Side-chain edits in a nanobody against a bacterial YCII-related protein

The target is a bacterial YCII-related domain-containing protein, possibly a single domain of it: MSDVTHYLYKIQPSRPEMLTHGPTPKEAEIVSQHFAYLKQLTEQGVVILAGRTLNTDESSFGIVILQADSETTARQVMNHDPAVKHEVMHAELFPYRIALMAQNDGP

The starting binder is a nanobody, numbered sequentially along its chain: QVQLQESGGGLVEAGGSLRLSCLGSGLISSIYAMGWFRQAPGKEREFVASINWYDDTTNYADSVKGRFTISRDNAKNTVYLQMSSLKPEDTAVYYCAGAREMFLTVWGQGTQVTVSS

Structure prediction before any mutation:
């Protein structure tokens, strides 16, 4: 039992061709729901950062960094992600420490 | 927002050529790969070709290799699909697509290509 307050989940397409050859119509629909889910959580302050690498080979991945008061809660957030729930993407959860973060004034 | 607009579709005889264009507008900097898909009546949308914005890697469906070429013009925010040796089986609505953040895909509205025999 540690005082971990942040978690990271790493996410990758279950079908690598989604990145090189594009999504199926079903995948595209679920990925749209996935983005909406993360956007809502970011607006609520639950998600701190979400992004992905720009390469399209099999090593490509995305990350979601979130705040949660327990691993159980963090895992629920990850498992409710539509991309994970519908197995369009697979994900791994890690306890995480934000060591440094730049301050950005934006445009 | 990113918006994609296809052009260049039309009617062409078998064996002919056609060049499709996809013009991007809006937050184009969020696009890191673009591609072409097509959908024939009663069939699911299928991949045709893609080009990665980051390293110019290209990919093609087996059915179009050697006949279609994808390219881009960064100055015009435009991706092209040069189609040659067209067959009636290539008849479809052709969609431009762009890869965006968190695995999103943005789609154009499509342009009809009809290849007569």
């Amino acid at each position: 039992m540690s005082d971990v307050t942040h978690y990271l989940y790493k996410i990758q397409p279950s079908r690598p061709e989604m990145l090189t050859h594009g999504p199926t119509p079903k995948e595209a629909e679920i990925v749209s729901q996935h983005f909406a889910y993360l956007k809502q959580l970011t607006e609520q302050g639950v998600v701190i950062l979400a992004g992905r690498t720009l390469n399209t080979d099999e090593s490509s991945f995305g990350i979601v960094i979130l705040q949660a008061d327990s691993e159980t809660t963090a895992r629920q957030v990850m498992n409710h992600d539509p991309a994970v729930k519908h197995e369009v993407m697979h994900a791994e959860l890690f306890p995480y420490r934000i060591a440094l973060m730049a301050q950005n004034d934006g445009p | 927002q990113v918006q994609l607009q296809e052009s260049g579709g039309g009617l062409v005889e078998a064996g002919g050529s056609l060049r499709l264009s996809c013009l991007g507008s809006g937050l184009i900097s969020s696009i890191y790969a673009m591609g072409w898909f097509r959908q024939a009546p009663g069939k699911e949308r299928e991949f045709v070709a893609s080009i990665n914005w980051y390293d110019d890697t290209t990919n093609y469906a087996d059915s179009v290799k050697g006949r279609f070429t994808i390219s881009r013009d960064n100055a015009k925010n435009t991706v092209y699909l040069q189609m040659s040796s067209l067959k009636p089986e290539d008849t479809a609505v052709y969609y431009c697509a762009g890869a965006r953040e968190m695995f999103l895909t943005v789609w154009g509205q499509g342009t009809q290509v009809t290849v007569s025999s």

Nothing here is measured: all structures and binding outcomes are computed predictions.

The first variant combines N to D at position 52 and N to Y at position 59, both in CDR2, with L to R at position 104 in CDR3, and it likely disfavors complex formation. In the starting design, our baseline, N52 hydrogen-bonds to target T56, N59 rests against target H21, and L104 covers target V31, S32 and F35. The variant cannot be placed reliably on the target. A charge beside that largely nonpolar helical patch may be costly, but three simultaneous edits cannot be judged separately. The baseline stays.

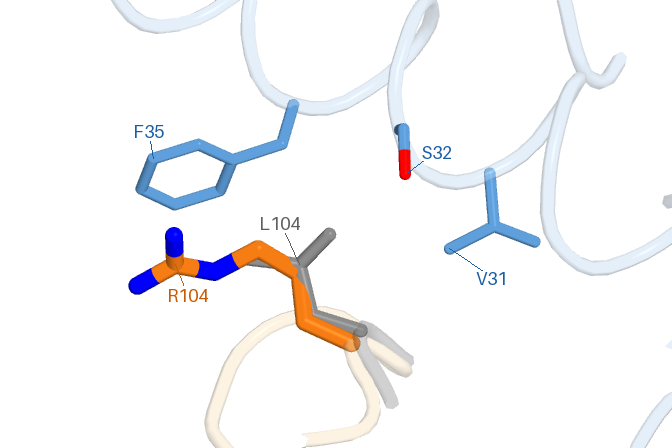
L to R at binder position 104 beside target V31, S32 and F35, with the old side chain gray, the new one orange and target residues blue. Here and below, any dashes link polar atoms that lie close in one sampled model; the text goes by what most predictions agree on, which may be fewer bonds.

Next comes S to K at position 50, in CDR2. Judged against the baseline, this variant's predicted hold on the target is looser. The serine hydrogen-bonds to the backbone of target T20, whereas lysine yields no dependable model of the complex. Perhaps the much longer side chain is hard to accommodate in this version of the binder. The edit is set aside.

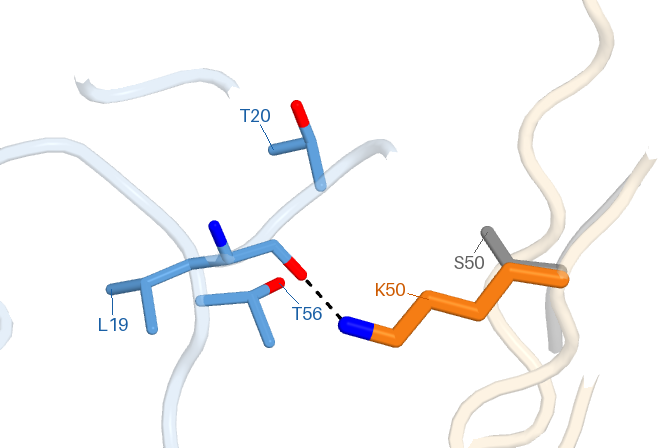
S to K at binder position 50, with target L19, T20 and T56.

Introduce F to Y at position 103 together with L to S at position 104, and the prediction is an improvement in binding. Binder F103 sits in a mostly hydrophobic pocket formed by target P13, M18, L19, R52, G62 and M89. Tyrosine keeps most of this packing, trades P13 for I11, and adds a hydrogen bond to the G62 backbone. The smaller S104 touches only target F35. Elsewhere, binder Y54 meets target N55, while binder Y32 loses target R52 and binder N52 loses its bond to target T56. A ring with a hydroxyl plausibly suits a greasy pocket with exposed backbone, though neither edit is tested alone. Both enter the baseline.

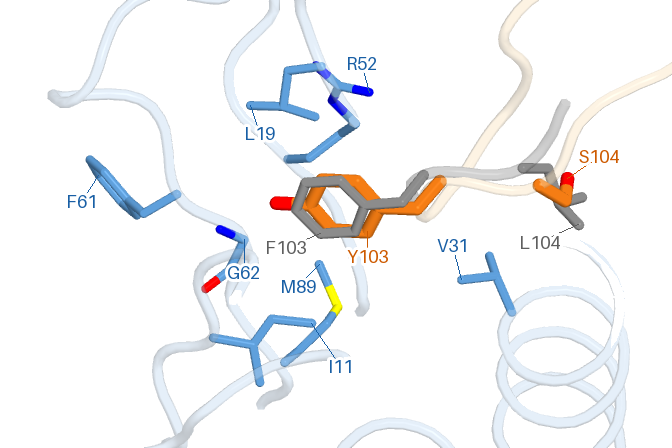
F to Y at binder position 103 and L to S at 104, with target residues including I11, L19, V31, R52, G62 and M89.

Now consider E to V at position 101, in CDR3: this variant is predicted to bind the target far worse. The glutamate lies against target F35, so a nonpolar replacement might seem attractive, yet no trustworthy pose emerges. Valine branches close to the backbone and may restrict the shape of the loop. We keep the baseline.

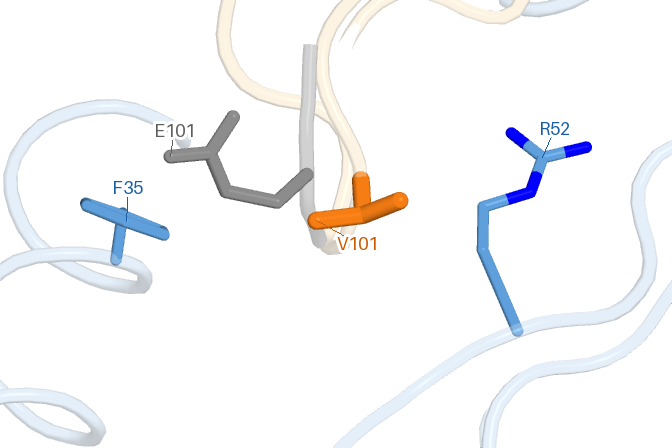
E to V at binder position 101, with target F35 and R52.

With M to F at position 102, also in CDR3, the binder is a much weaker predicted hit than the baseline. M102 reaches between target H34 and L38 on a helix and target A50 and G51 on a strand, and its backbone hydrogen-bonds to H34. With phenylalanine, the binder's placement becomes uncertain. The likely lesson is that a slender, flexible chain fits this space better than a rigid ring. Methionine stays.

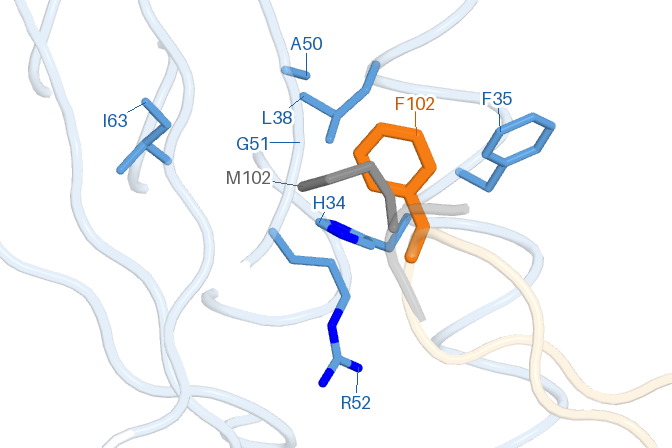
M to F at binder position 102, with target residues including H34, L38, A50 and G51.

Pairing N to T at position 59 with E to Y at position 101 compromises the computed affinity. In the baseline, N59 touches target T20 and H21, and E101 touches target F35. The variant has no reliable pose in which to inspect replacements for those contacts. Tyrosine may crowd the loop, but the threonine could equally be responsible. Neither is kept.

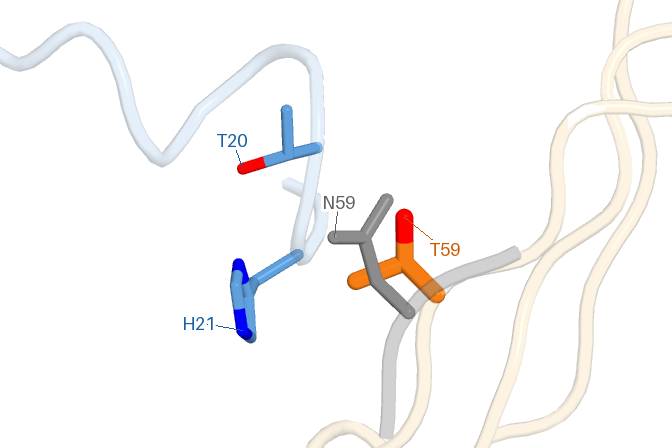
N to T at binder position 59, with target T20 and H21.

Y to L at position 32, in CDR1, likely leaves complex formation about unchanged. Here the tyrosine contacts only target L54, while leucine reaches both target R52 and L54. Binder Y103 also gains target V31, and binder Y54 loses target N55. Nonpolar contact seems sufficient at this position, with no evident need for a ring. The baseline retains tyrosine.

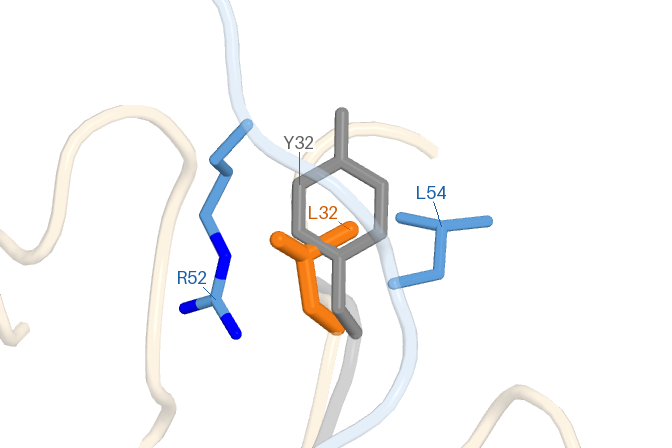
Y to L at binder position 32, with target R52 and L54.

With Y to W at position 103, the modelled hold on the target is looser than the baseline's. Tryptophan keeps the tyrosine's packing partners and adds target P13 and F61, while binder Y32 regains target R52. However, the hydrogen bond to the backbone of target G62 disappears. Touching more residues need not mean fitting better: the lost bond, the extra bulk or both may outweigh the added packing. Y103 remains.

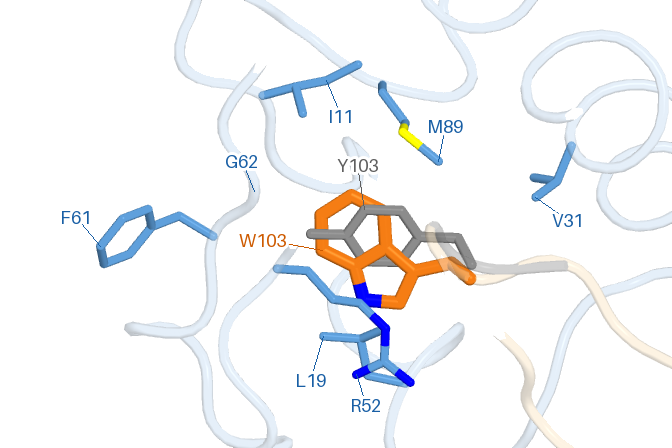
Y to W at binder position 103, with target residues including I11, L19, R52, F61, G62 and M89.

Make N to I at position 59 along with M to S at position 102, and you get a large predicted decline in binding. No credible arrangement of the two chains is found. Serine is presumably too short and polar to fill the methionine's space by target L38, A50 and G51. The isoleucine may also disturb the contact with target T20 and H21, so the cause is unresolved. Both edits are dropped.

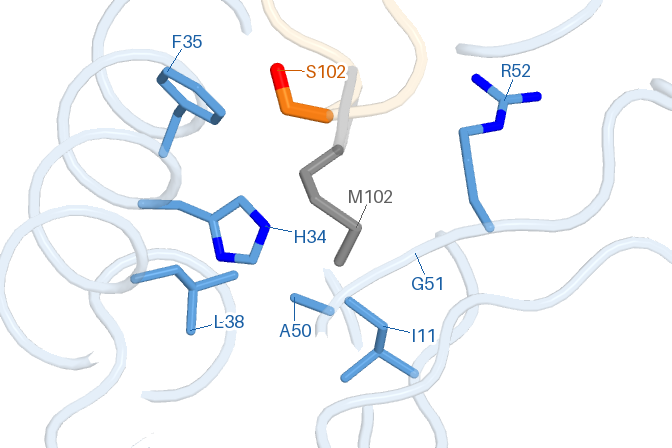
M to S at binder position 102, laid onto the earlier design's pose, with target residues including H34, L38, A50 and G51.

Take N to T at position 59 with Y to H at position 103, and the variant is expected to bind far worse. Its position on the target is uncertain. Histidine is smaller and more polar than tyrosine, so it may neither fill the pocket by target L19 and M89 nor reach the G62 backbone. Because position 59 changes too, this remains an inference. The baseline is unchanged.

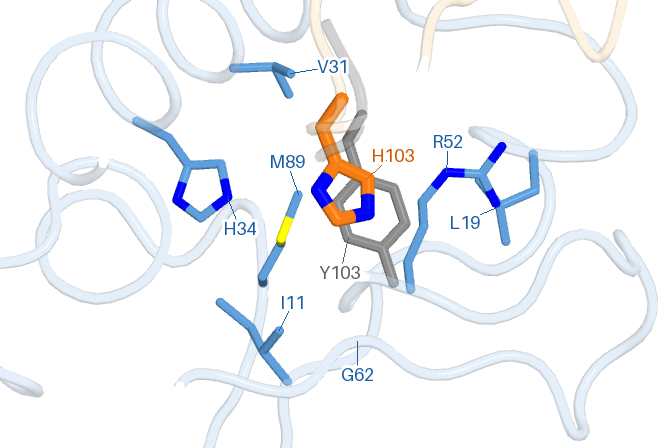
Y to H at binder position 103, with target residues including I11, L19, R52, G62 and M89.

A binder carrying Y to H at position 32, S to G at position 50 and M to L at position 102 is a weaker predicted hit than the baseline. H32 touches target R52 as well as L54, but binder G50 gives up the serine's bond to target T20 and makes no lasting contact. L102 keeps target L38, A50 and G51 and gains F35, while losing both the packing and the backbone bond with H34. These losses may explain the result, although no single edit can be blamed. None is carried forward.

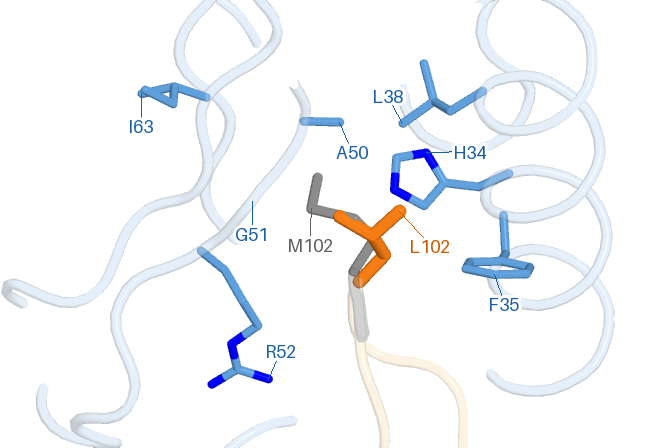
M to L at binder position 102, with target residues including H34, F35, L38, A50 and G51.

The edit E to G at position 101 boosts predicted affinity. Where glutamate leaned on target F35, glycine only grazes target F35 and R52, so the contacts do not explain the gain. Glycine may let CDR3 adopt a more favorable shape, which would also fit the poorer valine and tyrosine variants. G101 joins the baseline.

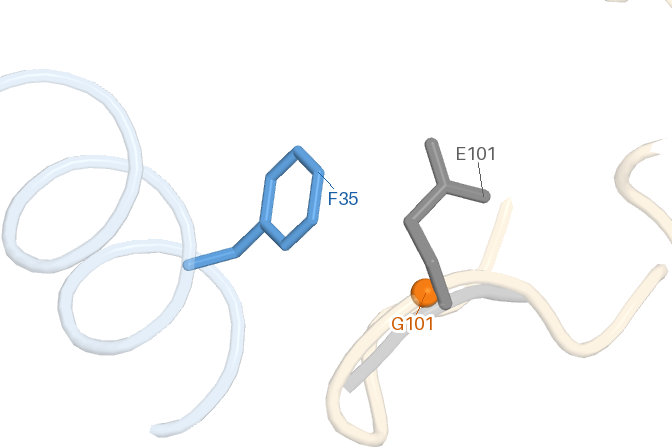
E to G at binder position 101, with target F35.

T to L at position 105, in CDR3, likely favors complex formation. The threonine just brushes target P23, in a loop, whereas leucine packs against it. Binder F37, in the framework, now meets P23 too, binder R100 reaches target F35, and binder Y103 gains target V31. A longer nonpolar side chain probably complements the proline ring and helps seat its neighbors. L105 is kept.

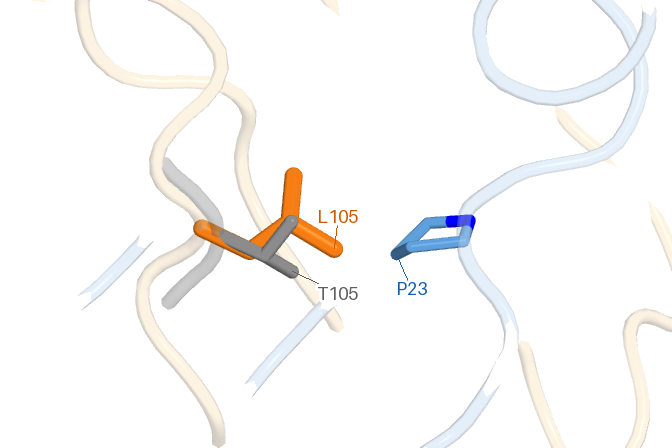
T to L at binder position 105, with target P23.

Combine Y to F at position 32 with Y to R at position 103, and the computed hold on the target is far looser. In the current baseline, Y32 hydrogen-bonds to target R52 and touches L54, while Y103 fills its pocket and bonds to target G62. The variant gives no convincing pose. Both hydroxyls are gone, and arginine brings positive charge to a hydrophobic site bordered by target R52. The arginine is the likelier problem, since leucine was tolerated at position 32 earlier, but it is not isolated. Both tyrosines stay.

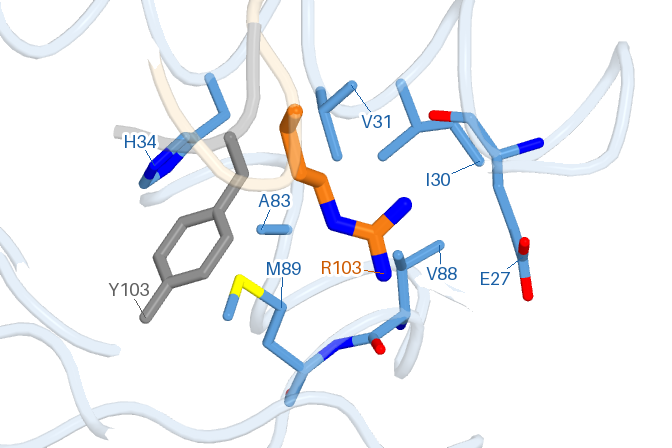
Y to R at binder position 103, laid onto the earlier design's pose, with target residues including E27, V31, H34 and M89.

Introduce W to F at position 53, in CDR2, and there is essentially no shift in predicted binding. Neither ring makes a persistent contact with the target, which probably accounts for the tolerance. Elsewhere, binder N59 gains a hydrogen bond to the backbone of target T20, and binder R100 loses target F35. The baseline stands.

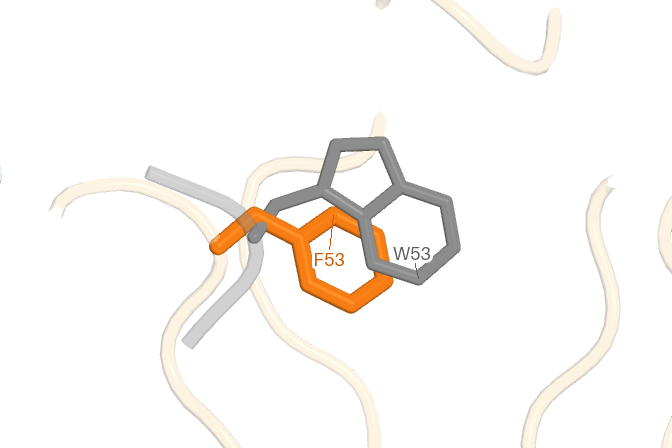
W to F at binder position 53, with no target residue close enough to be drawn.

Now take S to K at position 50, W to F at position 53 and R to Y at position 100, in CDR3: this variant is predicted to bind better. By now S50 hardly reaches target T20, whereas K50 lies along it and hydrogen-bonds to the backbone of target L19. F53 stays clear of the target. Y100 replaces arginine against target F35, pairing two aromatic rings. Binder M102 gains target F35 and moves its backbone bond from target H34 to R52. Binder F37 loses target P23, and binder N52 loses a bond to the backbone of target L54.

Recall that the same lysine lowered predicted binding in the starting design. Its effect may depend on the rest of the binder, or the accompanying edits may outweigh a cost. All three are carried forward, with the credit undivided.

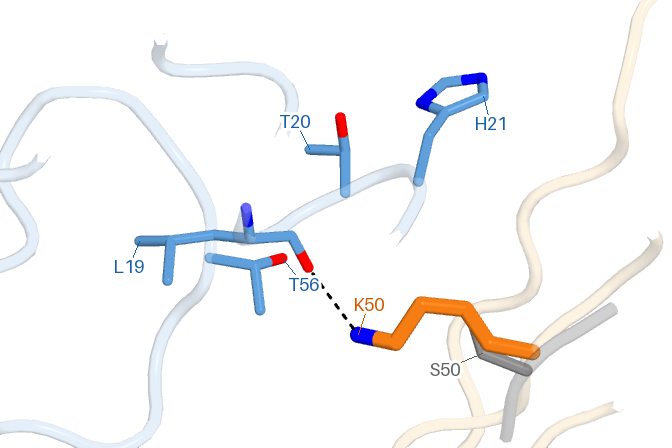
S to K at binder position 50, with target L19, T20, H21 and T56.

This last variant is the best overall, with a confidently modelled interface and far better predicted binding than the start. It carries the new residues K50, F53, Y100, G101, Y103, S104 and L105: QVQLQESGGGLVEAGGSLRLSCLGSGLISSIYAMGWFRQAPGKEREFVAKINFYDDTTNYADSVKGRFTISRDNAKNTVYLQMSSLKPEDTAVYYCAGAYGMYSLVWGQGTQVTVSS

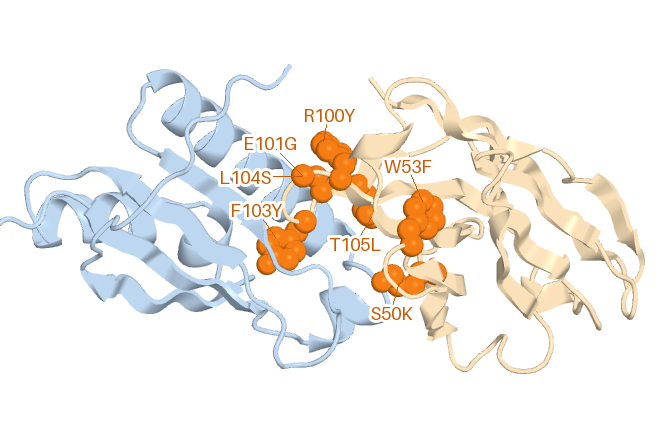
The whole final complex, with the target pale blue, the binder pale orange and the side chains that differ from the start as orange spheres.

What does this target want from a binder? The predictions favor an interface carried by CDR3. Position 103 does best with tyrosine, filling the pocket around target I11, M18, L19 and M89 and bonding to the G62 backbone. Position 102 favors flexible, nonpolar methionine against target F35, L38, A50 and G51. Glycine suits position 101, and leucine at 105 covers target P23. Tyrosine at 100, serine at 104 and lysine at 50 are supported only in combination. Around this core, binder Y32 meets target R52 and L54, binder F47 meets target H21, and binder N59 meets target T20. Positions 32 and 53 each tolerate the single substitution tried alone there.

The predictions argue against valine at 101, phenylalanine at 102 and tryptophan at 103. Other replacements at these positions, and every replacement of N59, also fare poorly, though always alongside other edits. Overall, they favor close nonpolar fit and hydrogen bonds to the target's backbone over added bulk.